# Side chains at an interface: a minibinder for a GNAT family acetyltransferase

Target, a GNAT family acetyltransferase from Sporolactobacillus inulinus (possibly one domain of it): MSLIDESGIKLGIFWLHLAPVQKEAFIYDFEIYEPFRGHKLGQLAMQNLFDYCRALGICKISLHVFAHNQRAYHVYKKLGFIETDINMTRLLH

Starting binder, 92 residues: MSQIEKIKAKLRKALEALKKARKSGSKKDMKEAMRAMDEARREADKAKGSKKAKILRIARFYMYLLGKNLGKLSDDEVDDTFNLFDKFLKSN

Here is the predicted structure of the unmutated complex.
Amino acid sequence: MSLIDESGIKLGIFWLHLAPVQKEAFIYDFEIYEPFRGHKLGQLAMQNLFDYCRALGICKISLHVFAHNQRAYHVYKKLGFIETDINMTRLLH
Amino acid sequence: MSQIEKIKAKLRKALEALKKARKSGSKKDMKEAMRAMDEARREADKAKGSKKAKILRIARFYMYLLGKNLGKLSDDEVDDTFNLFDKFLKSN
């Protein structure tokens, strides 16, 4: 079910679930200083997080991004994230 | 001096120390810049619940990232980022 309900930690600007036994992490959310949105330092913050997780033996880090948030999606793809699932909705009336 | 002004003063000190460390390239200057950033963080932590202090804490974290990643940025990128922090501290 929800990973947020079991454990979450704040690491710098990131809210994370760390599952070291499973060698996994999940990014619940992160804080943005708005003038730095899309700035290279945001990318470097992610790489810093990857290095930290790697040092803990974590080999998979996941997140959720809304389909309409194309800017974030594109940034994550450049950082090496790949799609694992796609949720789709059809409105009926 | 207000709590917010104390935080801003320490952030300004940290920014100038980081500019000095970038120019000198010395590990000593970088260590001093990192101490100044930690002082700014500790001062900001005293202002729990303040919206403005939260923004300053986030800005401090990005300044720390700049310091840790100077070698991964071009000179122009570093200069632009210093200017962004200068502008931020003047407007807040």

The site on the target combines helical residues, including Pro35, Phe36, Leu41, Leu44, Ala45 and Asn48, with loop residues, including Gly12, Ile13, Glu31, Tyr33, His39 and Lys40. It thus offers aromatic and aliphatic surface alongside charges of both signs. The binder faces it with helices 3 and 4 and the loop between them.

All structures and binding outcomes here are computed, and none is measured. Each step makes one or more substitutions in the baseline, the best binder so far, and compares the variant with it.

## Step 1. p.Leu65Glu/p.Glu77Phe/p.Phe85Leu

Binder Leu65, in helix 3, rests against target Ala45 and Asn48. In helix 4, Glu77 forms a salt bridge with target Lys40, and Phe85 contacts target Phe36.

Following these substitutions, the binder is predicted to bind much more weakly, and the baseline stays. The variant cannot be placed reliably on the target. A charge on a packing surface, a lost salt bridge and a missing ring could each contribute.

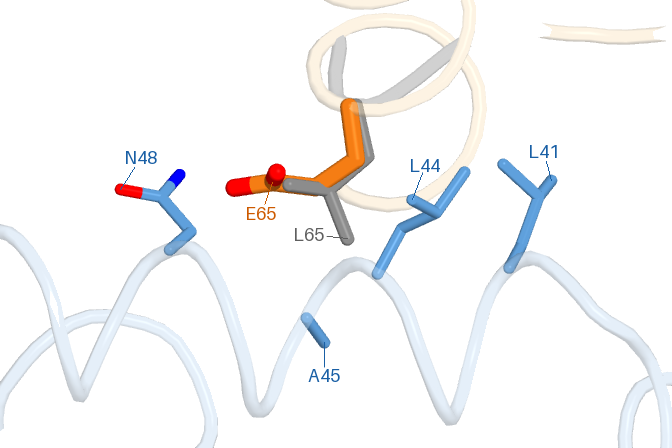
p.Leu65Glu overlaid on the earlier design's pose near target Leu41, Leu44, Ala45 and Asn48, with the old side chain gray, the new one orange and target residues blue. In every panel, a dashed line is a polar contact in that particular model; the text goes by what most predictions agree on, which may be fewer bonds.

## Step 2. p.Ile58Ala/p.Leu73Arg/p.Phe85Tyr

Binder Ile58, in helix 3, touches target Glu31. The loop residue Leu73 lies against target Lys40 and Leu44, and Phe85 against target Phe36.

These changes decrease predicted affinity and are dropped. The binding geometry is uncertain. Arginine may be repelled by target Lys40, but the smaller alanine or the added hydroxyl could matter as much.

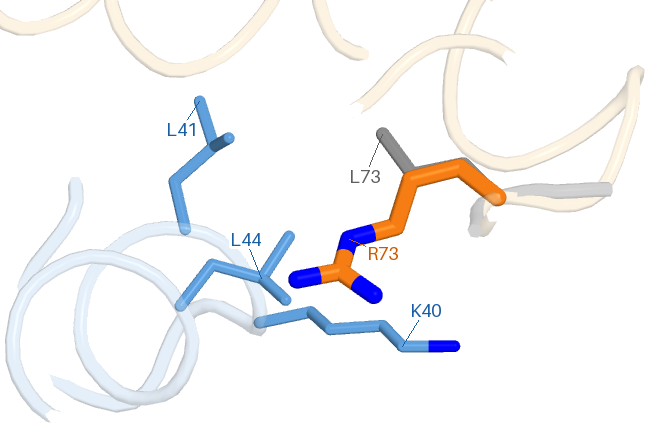
p.Leu73Arg overlaid on the earlier design's pose, with target Lys40, Leu41 and Leu44.

## Step 3. p.Lys87Asn

Binder Lys87, in helix 4, has no lasting contact with the target.

For this variant, we'd expect binding about on par with the baseline's, and the baseline is retained. Asn87 also stays clear of the target, which probably explains the indifference, although binder Lys72 loses a backbone hydrogen bond with target Lys40.

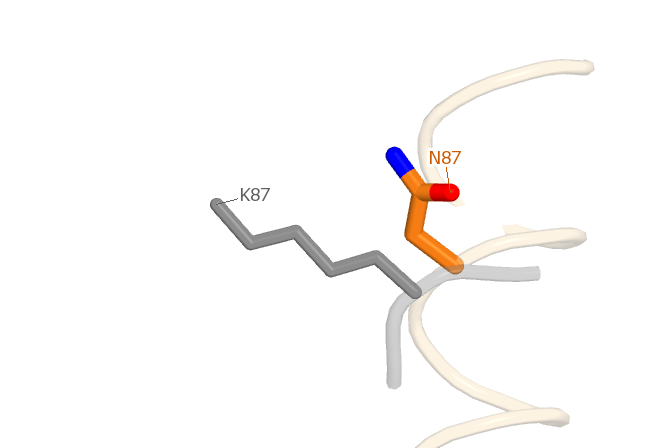
p.Lys87Asn, with no target residue close enough to be drawn.

## Step 4. p.Phe61Ser/p.Leu84Val/p.Phe88Ile

Binder Phe61, in helix 3, covers target Gly12 and Ile13. In helix 4, Leu84 meets target Pro35 and Phe36, and Phe88 meets target Tyr33.

In this variant, predicted recognition of the target is essentially intact, but with no gain the baseline stands. Ser61 only grazes target Ile13, Val84 keeps target Phe36, and Ile88 reaches target Tyr33 and Pro35. Binder Tyr62 gains a hydrogen bond to the backbone of target Glu31, while binder Lys54 loses its salt bridge to that residue. Gains and losses may cancel.

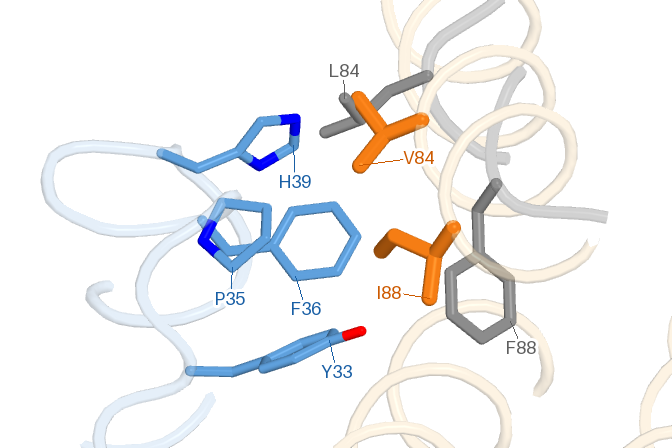
p.Leu84Val/p.Phe88Ile, with target Tyr33, Pro35, Phe36 and His39.

## Step 5. p.Leu65Ile

Binder Leu65 sits against target Ala45 and Asn48. Isoleucine is its isomer, branching closer to the backbone.

Following p.Leu65Ile, the binder is predicted to bind more strongly, and this variant becomes the baseline. Ile65 keeps those partners and adds target Leu44. Binder Phe61 now reaches target Ala45, and binder Phe85 reaches target Leu41. A closer fit against the target helix seems to outweigh some lost contacts, including the salt bridge from binder Lys54, and the approach of binder Arg57 to the like-charged target Lys10.

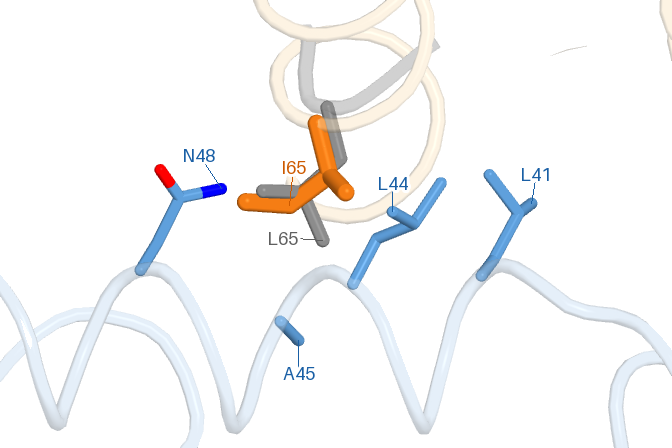
p.Leu65Ile, with target Leu41, Leu44, Ala45 and Asn48.

## Step 6. p.Thr81Ile

In the new baseline, binder Thr81 of helix 4 contacts target Leu41.

The p.Thr81Ile change increases predicted affinity and is carried forward. Ile81 touches both His39 and Leu41 of the target, while binder Leu84 and Phe85 give up their respective contacts with them. Binder Ile58 gains target Tyr33. Replacing a hydroxyl with an ethyl group keeps threonine's branching and probably covers this nonpolar patch better.

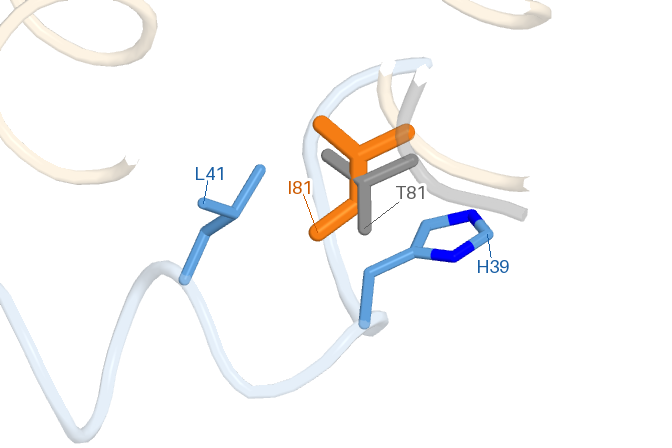
p.Thr81Ile, with target His39 and Leu41.

## Step 7. p.Ile55Glu/p.Tyr62Leu/p.Leu84Phe

In helix 3, binder Ile55 lies against target Tyr33, and Tyr62 against target Phe36 and Leu41. Binder Leu84 also touches target Phe36.

For this variant, we'd expect binding far weaker than the baseline's, so it is set aside. All the substituted positions keep their partners, with Leu62 adding target Ile32 and Phe84 adding target Pro35. Binder Lys54 leaves target Glu31. These contacts do not explain so large a drop, and this step cannot separate the substitutions.

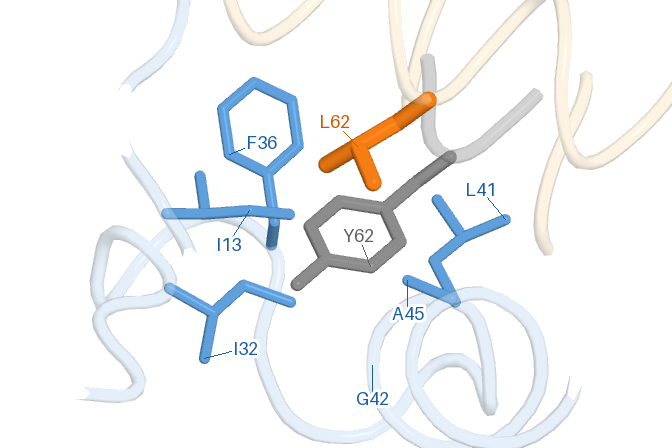
p.Tyr62Leu, with target Ile13, Ile32, Phe36 and Leu41 among the residues drawn.

## Step 8. p.Glu77Phe

Binder Glu77 both lies along target Lys40 and pairs with its charge. This substitution from step 1 now comes alone.

In the p.Glu77Phe variant, predicted recognition is much poorer, and glutamate stays. No dependable binding arrangement emerges. A bulky, neutral ring cannot form the salt bridge, which may help hold helix 4 against the target.

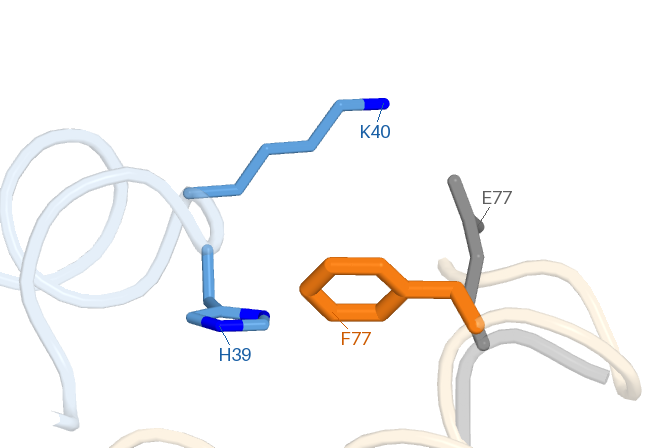
p.Glu77Phe, with target His39 and Lys40.

## Step 9. p.Ile55Arg

Binder Ile55 makes a nonpolar contact with target Tyr33.

Following p.Ile55Arg, the binder is predicted to bind more weakly, and the baseline is unchanged. Arg55 still touches the tyrosine. Target Glu31 gains a salt bridge from binder Lys54 and a backbone hydrogen bond from binder Tyr62, but binder Phe88 loses target Phe36. A compact hydrocarbon probably suits this spot better than a flexible, charged chain.

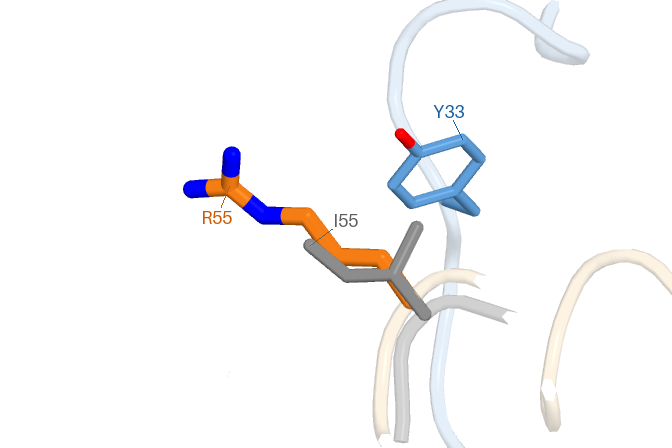
p.Ile55Arg, with target Tyr33.

## Step 10. p.Arg22Lys/p.Asp45Glu/p.Leu66Val

Binder Arg22, Asp45 and Leu66 lie in helices 1, 2 and 3, respectively. None touches the target consistently in the baseline.

Together these changes increase predicted affinity, and all enter the baseline. Lys22 and Glu45 remain out of contact, and Val66 just brushes target Leu41. Binder Ile58 gains target Phe36, and binder Leu84 regains target His39. Binder Arg57 moves away from target Lys10, though it also loses a salt bridge with target Glu31. The benefit may be an indirect adjustment of fit, and no single substitution can claim it.

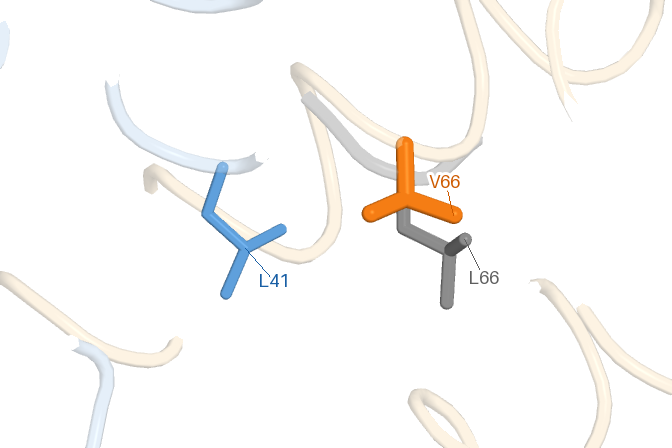
p.Leu66Val, with target Leu41.

## Step 11. p.Leu84Lys

Binder Leu84 now rests against target Phe36 and His39.

For the p.Leu84Lys variant, we'd expect binding far weaker than the baseline's, and leucine is kept. Lys84 makes only a glancing contact with target Pro35, and binder Ile58 loses target Tyr33 and Phe36. Polar links regained by binder Lys54 and Lys72 do not compensate. The charge probably avoids the aromatic surface and loosens the packing around it.

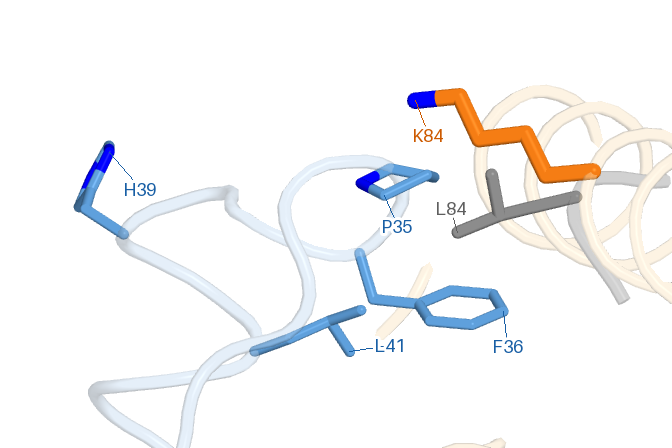
p.Leu84Lys, with target Pro35, Phe36, His39 and Leu41.

## Step 12. p.Glu77Gln

Binder Glu77 is the salt-bridge partner of target Lys40. Glutamine has nearly the same shape but no charge.

In the p.Glu77Gln variant, predicted recognition is poorer, so the baseline holds. Gln77 scarcely reaches the lysine. This suggests that the charge itself matters, and the larger loss with phenylalanine may reflect an added cost of bulk.

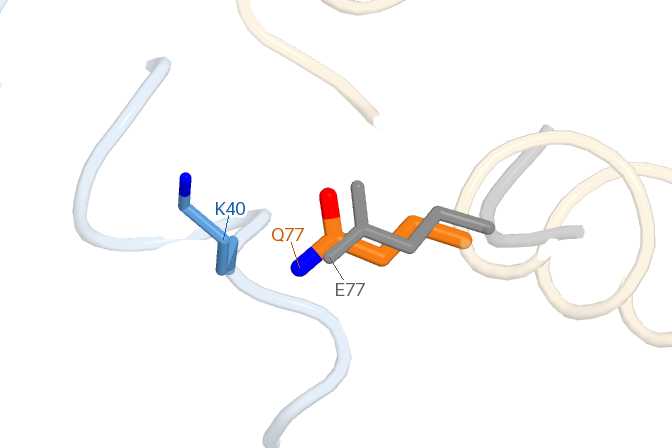
p.Glu77Gln, with target Lys40.

## Step 13. p.Ala59Leu/p.Tyr62Leu/p.Lys72Pro

All these binder positions lie in helix 3. Ala59 touches target Phe36, Tyr62 touches target Phe36 and Leu41, and Lys72 skims target Lys40, Leu44 and Gln47.

Following these substitutions, the binder is predicted to bind much more weakly, and none is kept. Its position on the target is unresolved. Leu59 could crowd target Phe36, Leu62 removes a ring, and proline could distort the end of the helix, but their effects cannot be told apart.

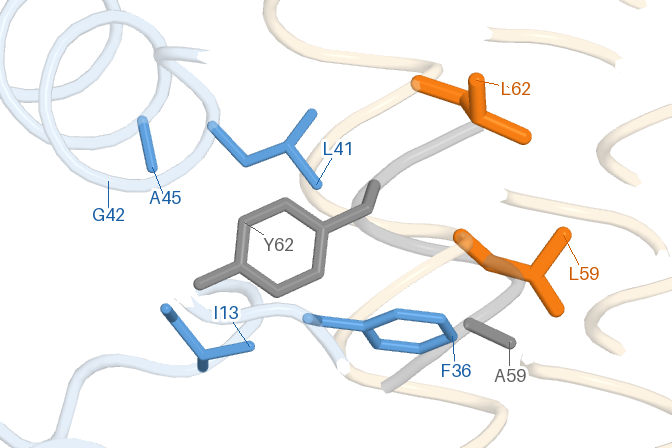
p.Ala59Leu/p.Tyr62Leu overlaid on the earlier design's pose, near target Ile13, Phe36 and Leu41.

## Step 14. p.Ile55Lys/p.Leu73Ser/p.Glu77Tyr

Binder Ile55 contacts target Tyr33, Leu73 contacts target Lys40 and Leu44, and Glu77 pairs with target Lys40.

These changes sharply decrease predicted affinity and are discarded. The model gives no trustworthy placement. Losing the acid at 77 and adding a charge at 55 both echo earlier losses, so the effect of the small, polar Ser73 remains unknown.

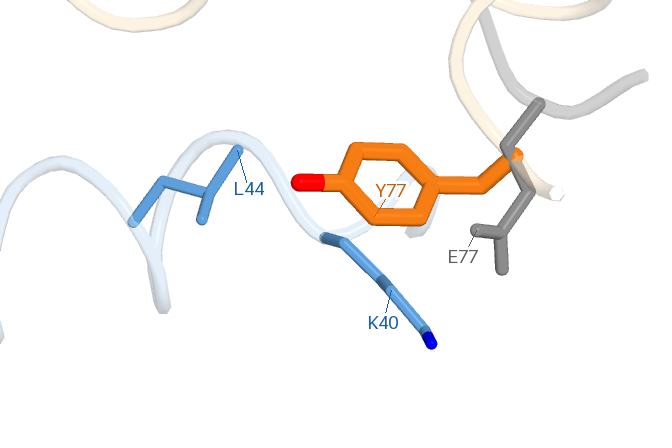
p.Glu77Tyr, with target Lys40 and Leu44.

## Step 15. p.Ile55Glu

Binder Ile55, against target Tyr33, now receives the glutamate from step 7 alone.

For this variant, we'd expect binding weaker than the baseline's, and isoleucine remains. Glu55 keeps the contact and even adds a hydrogen bond to the tyrosine. Since charges of both signs fare worse here, the likely cost lies in losing a nonpolar side chain and partly shielding a charged one from water.

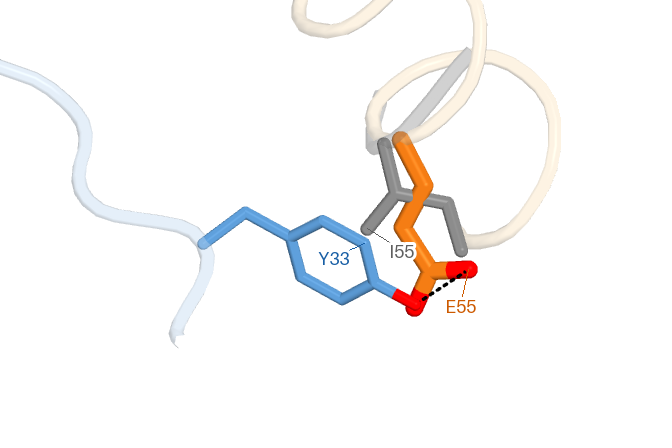
p.Ile55Glu, with target Tyr33.

## Step 16. p.Tyr62Leu

Binder Tyr62 sets its ring against target Phe36 and Leu41. Its replacement by leucine, part of steps 7 and 13, is isolated here.

In the p.Tyr62Leu variant, predicted recognition is much poorer, and tyrosine is retained. Leu62 keeps both partners and adds target Ile32, but binder Ile58 loses target Phe36 and binder Phe61 loses target Ala45. The broad ring probably fills this space in a way that supports its neighbors. This substitution could account for much of the loss in those earlier combinations.

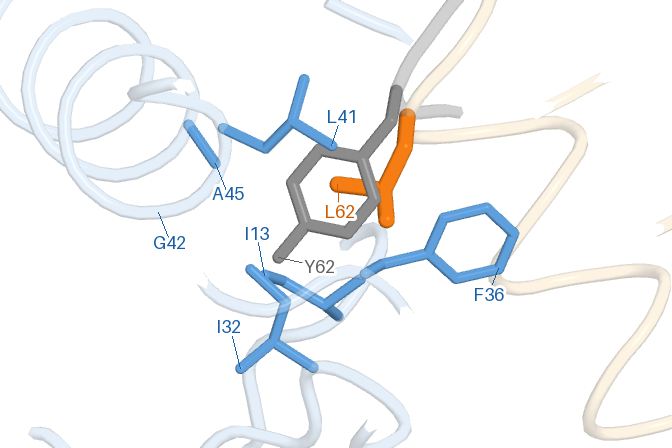
p.Tyr62Leu, with target Ile32, Phe36, Leu41 and Ala45 among the residues drawn.

## Step 17. p.Phe61Tyr/p.Tyr64Phe/p.Leu84Met

Binder Phe61 spans target Gly12, Ile13 and Ala45, while Tyr64, also in helix 3, has no regular target partner. Binder Leu84 meets target Phe36 and His39.

Following these substitutions, the binder is predicted to bind more weakly, and the baseline stays. Tyr61 and Met84 keep the same partners, and Phe64 has none. Binder Asp80 gains a hydrogen bond to target His39, while binder Phe85 loses target Phe36. That loss may contribute, but the contacts single out no substitution.

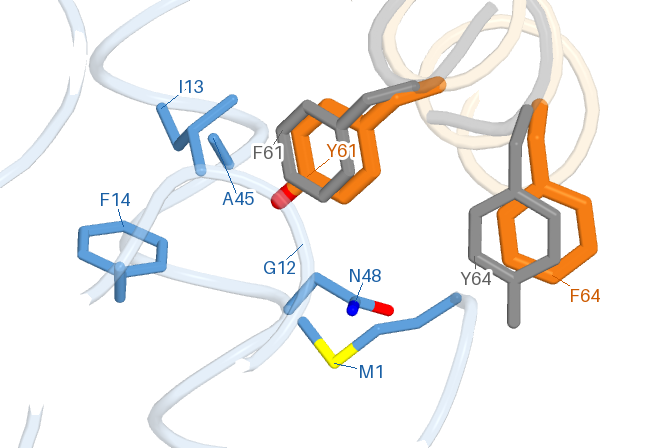
p.Phe61Tyr/p.Tyr64Phe, with target Gly12, Ile13, Phe14 and Ala45 among the residues drawn.

## Step 18. p.Phe61Leu

The ring of binder Phe61 reaches from target Gly12 and Ile13 to Ala45.

The p.Phe61Leu change greatly decreases predicted affinity and is not adopted. Leu61 retains only target Gly12. Binder Lys54 and Ile58 lose target Glu31, and Ile58 also loses target Tyr33. The ring seems to help seat helix 3 in this baseline. It is not a universal requirement, since serine is tolerated in step 4, on an earlier baseline and alongside other substitutions.

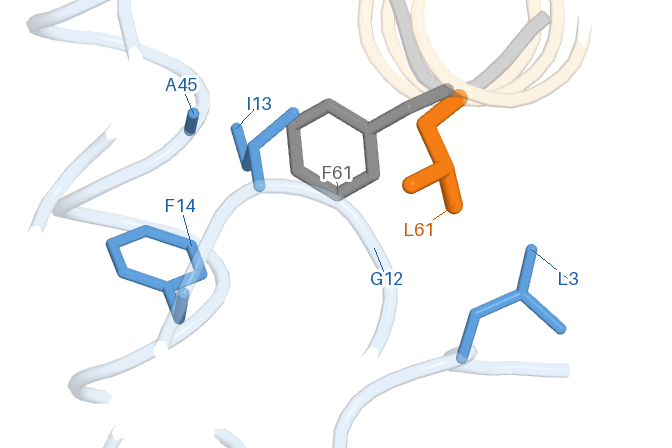
p.Phe61Leu, with target Gly12, Ile13, Phe14 and Ala45 among the residues drawn.

## The resulting design

The best design is the baseline from step 10, carrying p.Arg22Lys/p.Asp45Glu/p.Leu65Ile/p.Leu66Val/p.Thr81Ile. It is predicted to bind far more strongly than the starting binder, and its interface is modelled with confidence.

Final binder: MSQIEKIKAKLRKALEALKKAKKSGSKKDMKEAMRAMDEARREAEKAKGSKKAKILRIARFYMYIVGKNLGKLSDDEVDDIFNLFDKFLKSN

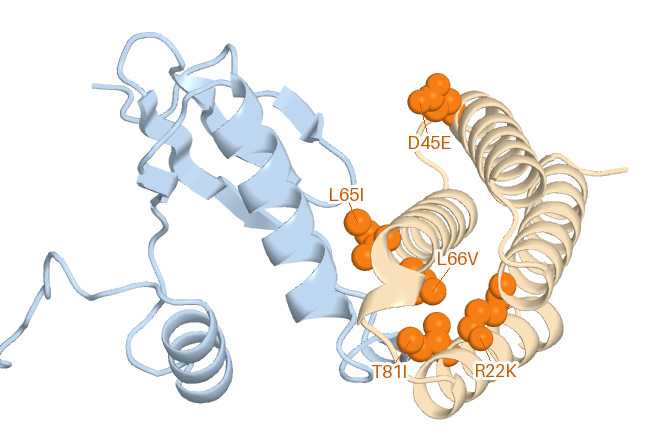
The whole final complex, with the target pale blue, the binder pale orange and side chains that differ from the start as orange spheres.

## What this target wants from a binder

The predictions favor broad nonpolar packing around target Tyr33, Phe36, Leu41 and Leu44. On binder helix 3, they favor isoleucine at 55 against target Tyr33, tyrosine at 62 against target Phe36 and Leu41, and isoleucine at 65 against target Leu44, Ala45 and Asn48. In this setting they also favor phenylalanine at 61, over target Gly12, Ile13 and Ala45.

On helix 4, they favor isoleucine at 81 beside target His39 and Leu41, and a nonpolar residue such as leucine at 84 against target Phe36. The charge with the clearest support is binder Glu77, paired with target Lys40. Binder Ile58, Ala59, Leu73, Phe85 and Phe88 also line the interface, but they are only ever changed in combinations, so their individual requirements remain open.

The predictions disfavor charges at binder positions 55 and 84, neutral replacements for Glu77, and leucine in place of the rings at 61 and 62. An extra hydrogen bond or salt bridge does not rescue the variants that disturb this packing.